Student: The target is a DUF5615 domain-containing protein from unclassified Candidatus Rokubacteria, possibly just one domain of it. Where does the binder sit?

Tutor: On a surface made of helices, a short stretch of strand and neighboring loops. All structures and outcomes here are computational estimates, and none has been measured.

Student: The target sequence is: MPDDLVFAKAVAEERIVLTFDLDFGDLAALVRGQPARVTLFRLRNARRAHVVERLSAVLSASAAALERPVVVIVEDTRHRIRHLPIGGG

The starting nanobody, numbered sequentially rather than by an antibody scheme, is: QVQLVESGGGSVQAGGSLRLSCAASGSDLEVRVMGWYRQAPGKQRELVAAIDTGGNTNYADFVKGRFTISRDNAKNTVYLQMNSLKPEDTAVYYCKAAAFDFHGGLGVYPYWGQGTQVTVSS

In silico complex, binder last:
């Protein structure tokens, strides 16, 4: 995976990784053993303005959760929080 | 690069009020979410409040209506009005900003201020 070095750097810097195209199984494999902070978009409306608005609102609403390793799943009208590690690890 | 300049900290007696300010300045990055976190000695840093450019707010449970976060989008400045202060509110308060970068796709980058001390005495 050419992006694993970029992902590891983002994790080390405590940045929020944004992804649009991973299913949950792929996401679990990506974050395995790493204290990642990930936002997974599951949007029907993928226009930039909508993505930016949803992300801003979710980052504000999930600010406390994002202080710990977490996956935030963002849909058009709601979001869900999955603390890492996935599957109870 | 985004720079955060905090002000308004200090010492007050319990029941008093303080207003914190944090101005974001710097590059072309869009500062879309700003917030306040605090850290008391020996404790982990914790969220106090966050706000986005649309005015959506999130408050920690311990705030219980005593603090109000607001922002001036034109100045990229966030404020925390702190009323009914308690000794338990004594901490260093940090401003945090989430800046959006659209070059080469959407990225989100965190920036932290240096912190401002708030001390509430009995």
């Amino acid at each position: 995976m050419p992006d694993d070095l970029v992902f590891a750097k983002a994790v080390a810097e405590e940045r929020i990784v944004l992804t649009f195209d991973l299913d949950f199984g792929d996401l679990a494999a990506l974050v395995r053993g790493q204290p990642a902070r990930v936002t997974l978009f599951r949007l029907r409306n993928a226009r930039r303005a909508h993505v930016v608005e949803r992300l801003s609102a979710v980052l504000s609403a999930s600010a406390a959760a994002l202080e710990r390793p977490v996956v935030v799943i963002v849909e058009d009208t709601r979001h869900r929080i999955r603390h890492l590690p996935i599957g109870g690890g | 690069q985004v720079q955060l300049v905090e002000s308004g900290g200090g010492s007050v007696q319990a029941g008093g009020s303080l207003r914190l300010s944090c101005a974001a300045s710097g590059s072309d990055l869009e500062v879309r979410v700003m917030g306040w976190y605090r850290q008391a000695p020996g404790k982990q840093r914790e969220l106090v409040a966050a706000i986005d450019t649309g005015g959506n707010t999130n408050y920690a449970d311990f705030v219980k209506g005593r603090f109000t976060i607001s922002r001036d989008n034109a100045k990229n400045t966030v404020y925390l009005q702190m009323n009914s202060l308690k000794p338990e509110d004594t901490a260093v308060y940090y401003c945090k900003a989430a800046a959006f970068d659209f070059h080469g796709g959407l990225g989100v980058y965190p920036y932290w201020g240096q912190g401002t001390q708030v001390t509430v005495s009995s």

What does N58M in the binder's CDR2 do?

Tutor: It is strongly disfavored by the calculation. N58 hydrogen bonds to the backbone of target S60 and A61. Methionine lacks the amide for those bonds, which may be why no reliable pose emerges.

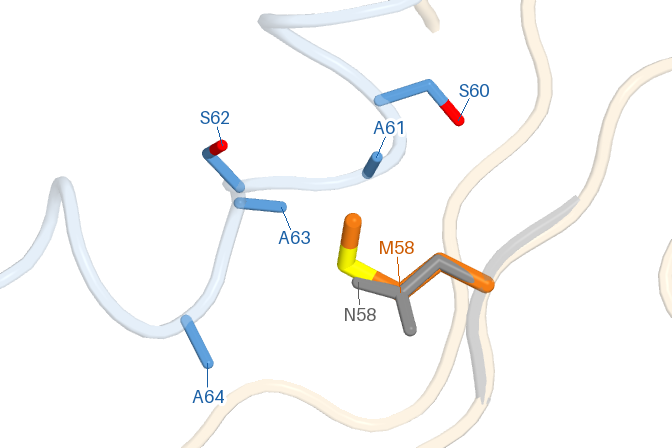
N58M laid onto the earlier pose near target S60 and A61, with the old side chain gray, the new one orange and target residues blue. Only one of the repeated predictions is pictured each time, with dashes for its possible hydrogen bonds; the description keeps to bonds found in a majority of the models.

Student: And F100G, in CDR3?

Tutor: That design underperforms badly in silico. F100 lies against V52, L55, S56 and L59 on a target helix. Glycine removes this hydrophobic cover and loosens the loop, and the binder's placement becomes uncertain.

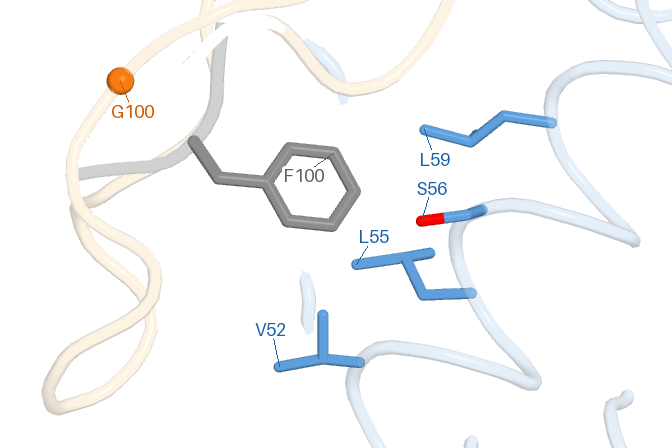
F100G laid onto the earlier pose, with target V52, L55, S56 and L59.

Student: What about R32G in CDR1?

Tutor: The calculation heavily disfavors it. R32 rests against target V52 and hydrogen bonds to S56, so its long chain and polar character may both be useful. With glycine, there is no dependable model of the complex.

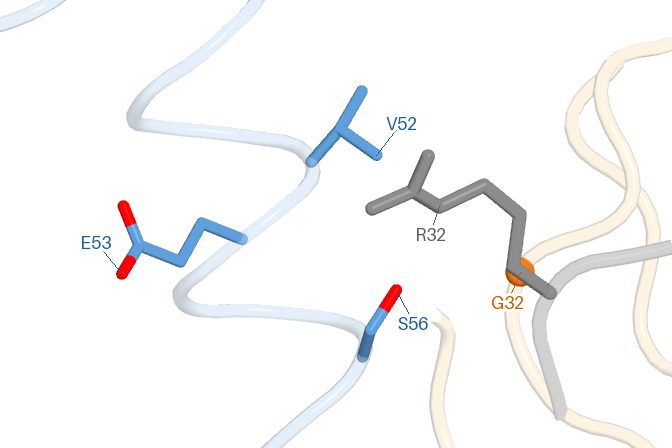
R32G beside target V52, E53 and S56.

Student: Next door, how does V33P fare?

Tutor: It falls far short of the starting design in silico. V33 nestles against target S56, L59 and S60. Proline changes the shape and restricts the backbone, either of which could explain the lack of a settled pose.

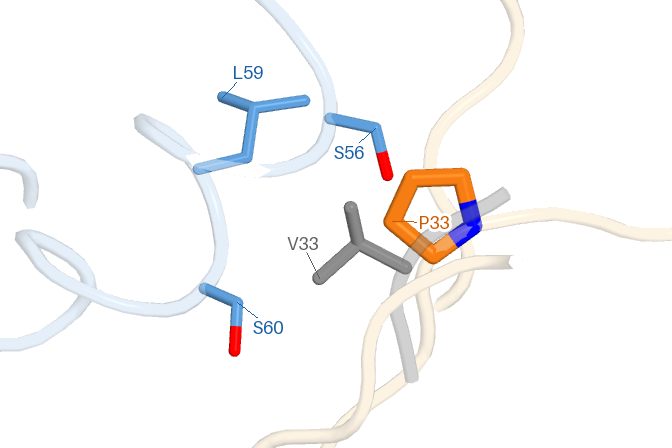
V33P with target S56, L59 and S60.

Student: What happens with N58L?

Tutor: It is sharply disfavored, with no convincing pose. Leucine is near asparagine in size but cannot hydrogen bond to the backbone of target S60 and A61. Together with methionine, it suggests this position needs a polar group.

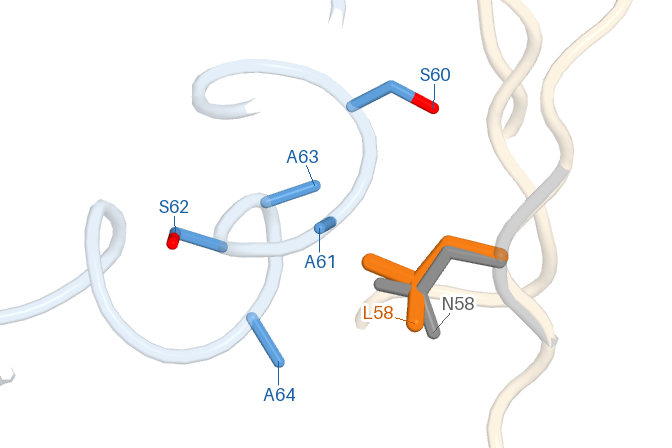
N58L laid onto the earlier pose near target S60 and A61.

Student: How about L106I in CDR3?

Tutor: It underperforms in silico. L106 spans target L18 and L55, whereas isoleucine keeps only L18. Binder V108 picks up target I16 and binder P110 meets R15, but these apparently do not compensate. Branching nearer the backbone may shorten the useful reach.

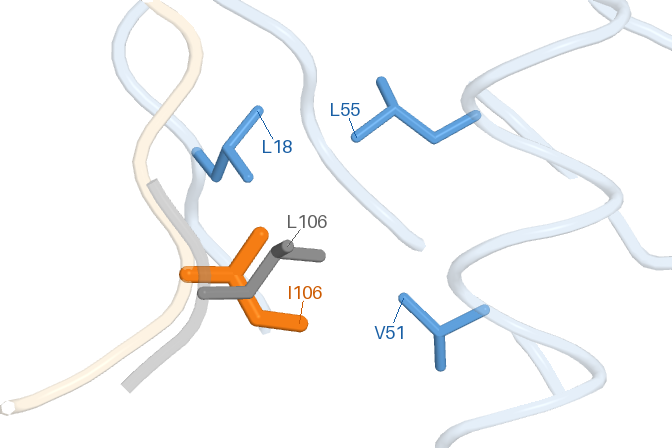
L106I with target L18, V51 and L55.

Student: And F100Q?

Tutor: The calculation disfavors it by a wide margin and finds no trustworthy pose. Glutamine puts a polar amide where the ring met target V52, L55 and L59, probably a poor match for those greasy side chains.

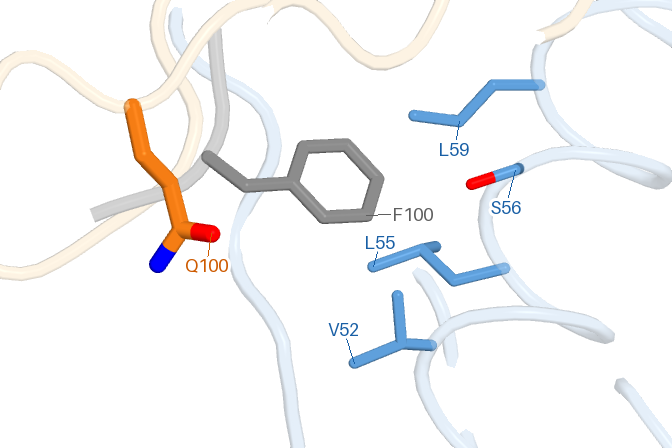
F100Q laid onto the earlier pose, with target V52, L55, S56 and L59.

Student: What does V33I do?

Tutor: It underperforms severely in silico. Isoleucine adds just one carbon, yet the binder has no clear placement. Given the proline result too, I infer that the space against target S56, L59 and S60 fits valine closely.

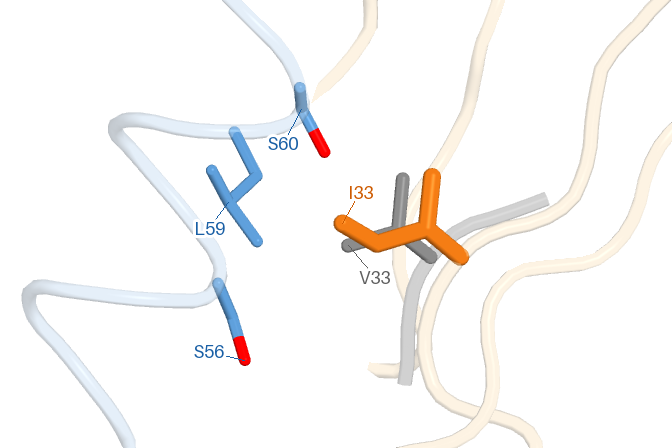
V33I beside target S56, L59 and S60.

Student: What about F102E in CDR3?

Tutor: Strongly disfavored by the calculation. F102 lies against target R48 and V52. Glutamate could in principle pair with the arginine, but no reliable pose appears. The ring's broad nonpolar face seems to matter more than an opposite charge.

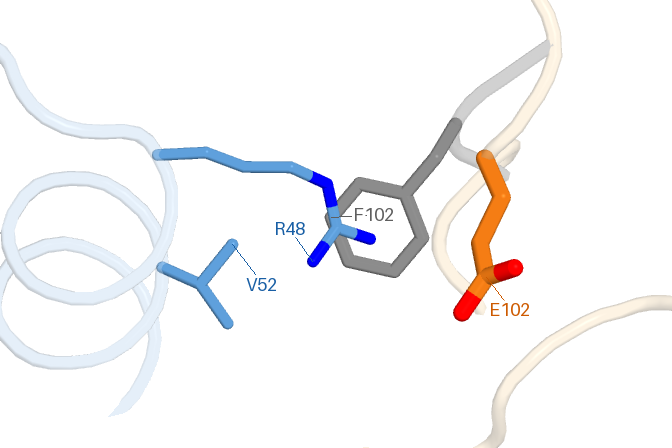
F102E with target R48 and V52.

Student: And F100I?

Tutor: It outperforms the starting design in silico and becomes the current lead. Of the ring's partners, isoleucine keeps only target L55. Binder V108 leaves L18 but gains side-chain contact and a backbone hydrogen bond with target I16. Binder P110 gains target E14, while binder N56 loses its bond to S60. A smaller, still hydrophobic residue may let CDR3 settle against the target strand.

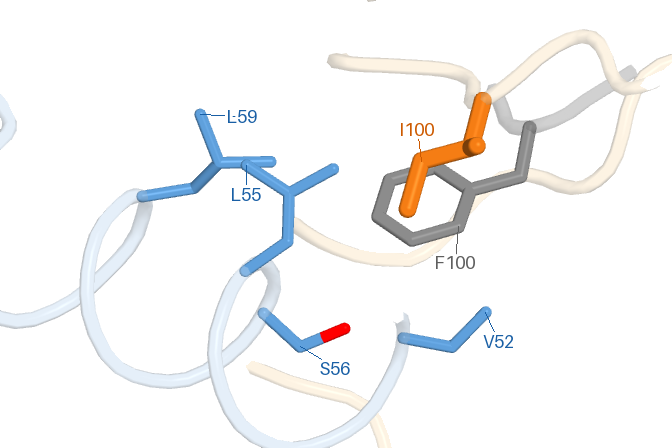
F100I with target V52, L55, S56 and L59.

Student: With I100 carried forward, what does P110D in CDR3 do?

Tutor: The calculation disfavors it relative to the current lead. P110 rests against target E14 and R15. Aspartate instead forms a salt bridge with target R37 but sits near the negative E67, and binder K96 ends up near the positive R37. Lost packing and repulsion plausibly outweigh the bridge.

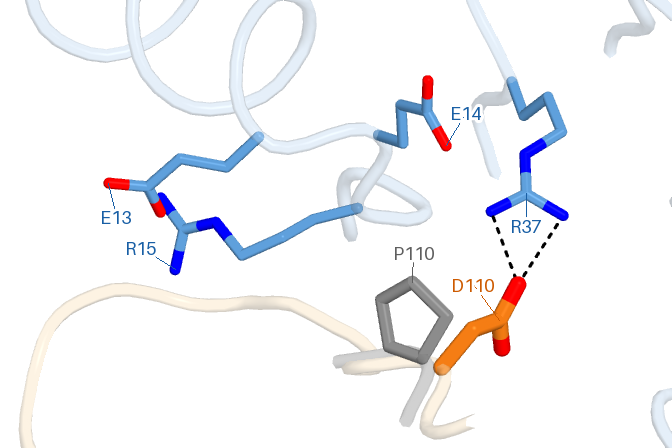
P110D with target E13, E14, R15 and R37.

Student: And P110G?

Tutor: This design underperforms greatly in silico, and its pose is unresolved. Glycine gives up both the ring that touches target E14 and R15 and the stiffness that may hold CDR3 in shape.

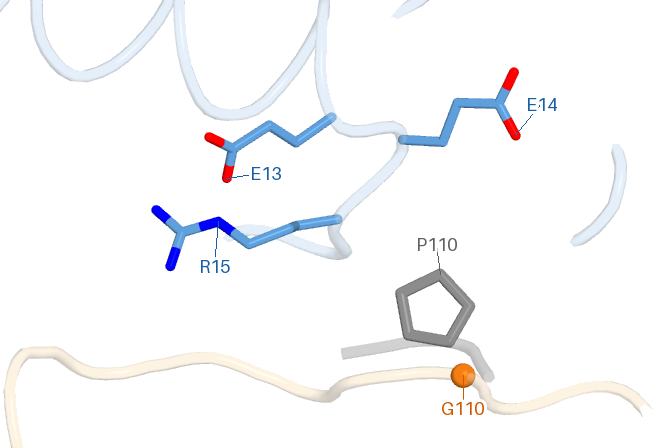
P110G near target E13, E14 and R15.

Student: How does V108M in CDR3 fare?

Tutor: It is heavily disfavored. In the current lead, V108 tucks among target I16, L55 and L59 while its backbone bonds to I16. Methionine yields no dependable pose, perhaps because it is too long to permit that close approach.

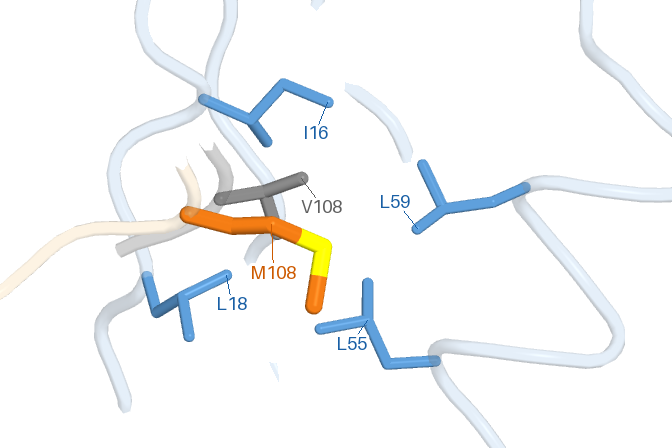
V108M among target I16, L18, L55 and L59.

Student: What about P110K?

Tutor: In silico it trails the current lead by far, with no clear placement. Lysine might complement target E14, but R15 is also close. With aspartate, glycine and lysine all disfavored, the likeliest common cause is losing proline's shape and rigidity.

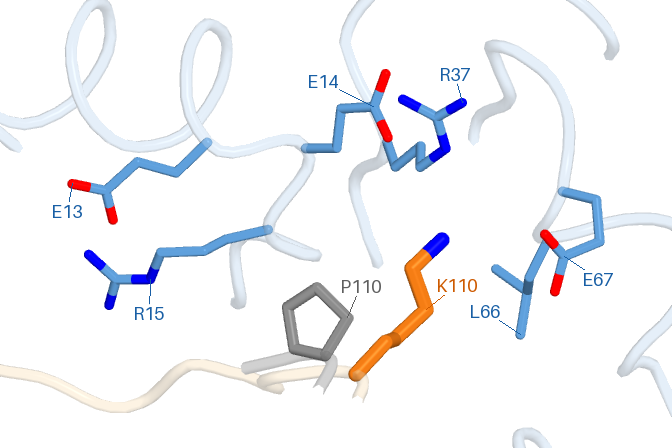
P110K with nearby target residues including E14, R15, R37 and E67.

Student: And A98L in CDR3?

Tutor: The calculation favors it, so it joins I100 in the current lead. Alanine only grazes target L59, while leucine reaches both L59 and I16, probably filling a hydrophobic gap. Binder D52 regains target S56, V108 trades L55 for L18, and framework Y37 loses a hydrogen bond to target E67.

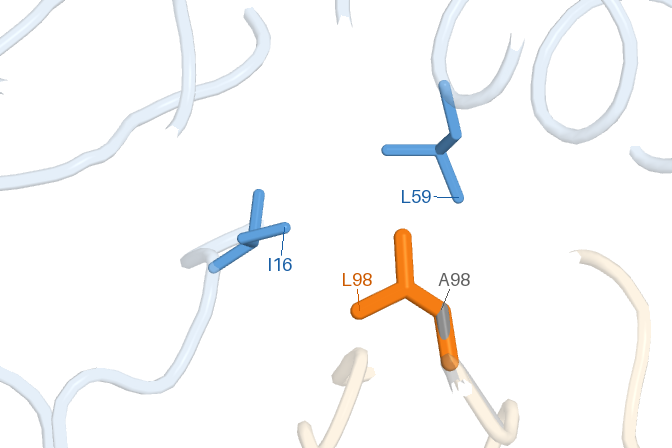
A98L with target I16 and L59.

Student: What does V108W do on that background?

Tutor: It underperforms drastically in silico and gives no credible pose. Valine now fits among target I16, L18 and L59, still bonded to the I16 backbone. Tryptophan, like methionine, is hydrophobic but probably too large.

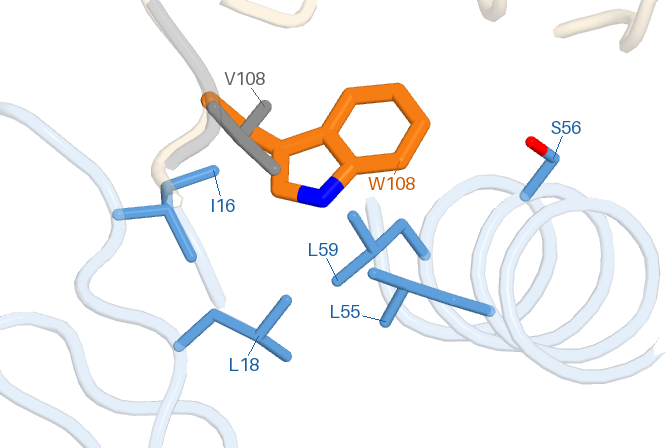
V108W with target I16, L18, L55, S56 and L59.

Student: How about G107Y in CDR3?

Tutor: This design outperforms the current lead in silico and replaces it, keeping L98 and I100. Glycine only brushes target I16 and L18, whereas tyrosine lies across A10, R15 and V17. Binder L106 gains a backbone hydrogen bond with target L18 and contact with F20, though binder Y109 loses a hydrogen bond to R15. The ring seems to cover unused surface and help the loop pair with the strand.

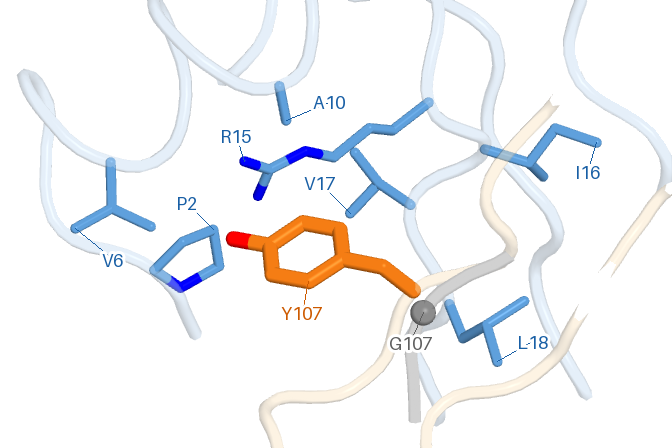
G107Y with nearby target residues including A10, R15 and V17.

Student: And G54S in CDR2?

Tutor: The calculation is essentially indifferent, so the current lead keeps G54. Neither glycine nor serine makes a lasting contact with the target, which fits the lack of effect.

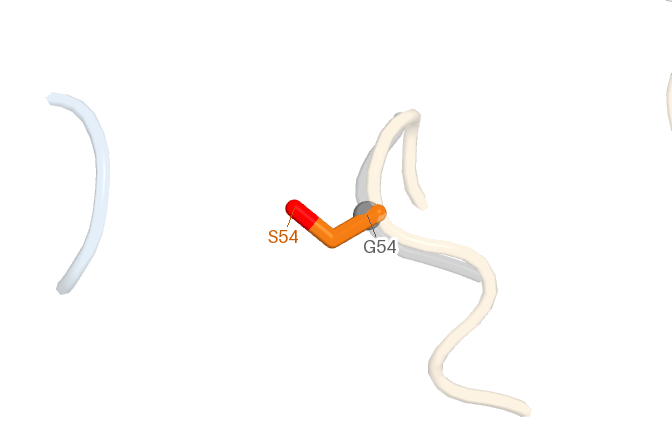
G54S, with no target residue close enough to be drawn.

Student: What happens with L98I?

Tutor: It is strongly disfavored by the calculation. L98 sits against target L59, and its isomer leaves the pose uncertain. The contacts alone do not explain so large a drop, though branching next to the backbone may fit poorly here.

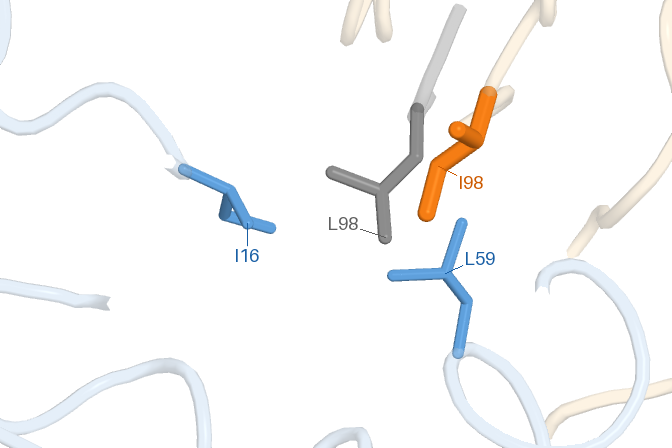
L98I beside target I16 and L59.

Student: Which design is best overall?

Tutor: The one carrying F100I, A98L and G107Y. It far outperforms the start in silico, and its interface is predicted with confidence.

Its sequence is: QVQLVESGGGSVQAGGSLRLSCAASGSDLEVRVMGWYRQAPGKQRELVAAIDTGGNTNYADFVKGRFTISRDNAKNTVYLQMNSLKPEDTAVYYCKALAIDFHGGLYVYPYWGQGTQVTVSS

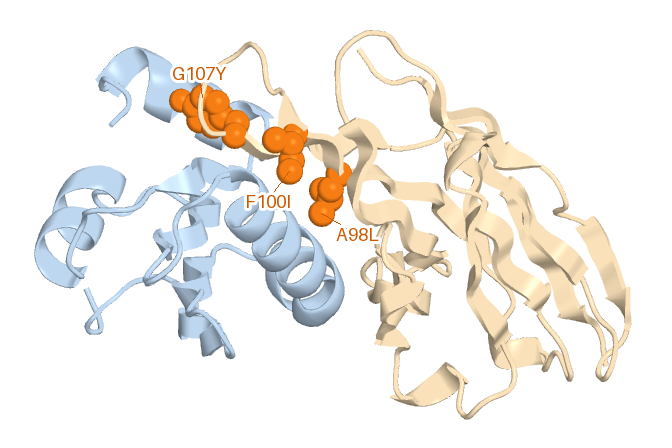
The whole final complex, with the target pale blue, the binder pale orange and side chains that differ from the start as orange spheres.

Student: So what does this target want from a binder?

Tutor: The predictions favor a CDR3 that runs along the target strand, with binder L106 and V108 bonding backbone to backbone with L18 and I16. Around that pairing, they favor hydrophobic side chains of particular shapes: leucine at binder 98 against L59, isoleucine at 100 against L55, leucine at 106 and compact valine at 108. Aromatic rings suit 102, against R48 and V52, and 107, across A10, R15 and V17. Proline suits 110, beside E14.

Along the target's helical surface, they favor keeping the binder's long R32, small V33 and polar N58. Binder K96 also forms a modelled salt bridge with target E67, although no edit tests it.

They disfavor glycine at binder 32, 100 or 110, polar or charged replacements at 100, 102 or 110, hydrophobic replacements at 58, proline at 33, and extra bulk at 33 or 108. Even swapping leucine for isoleucine at 98 or 106 lowers predicted binding, so shape appears to matter as much as hydrophobicity.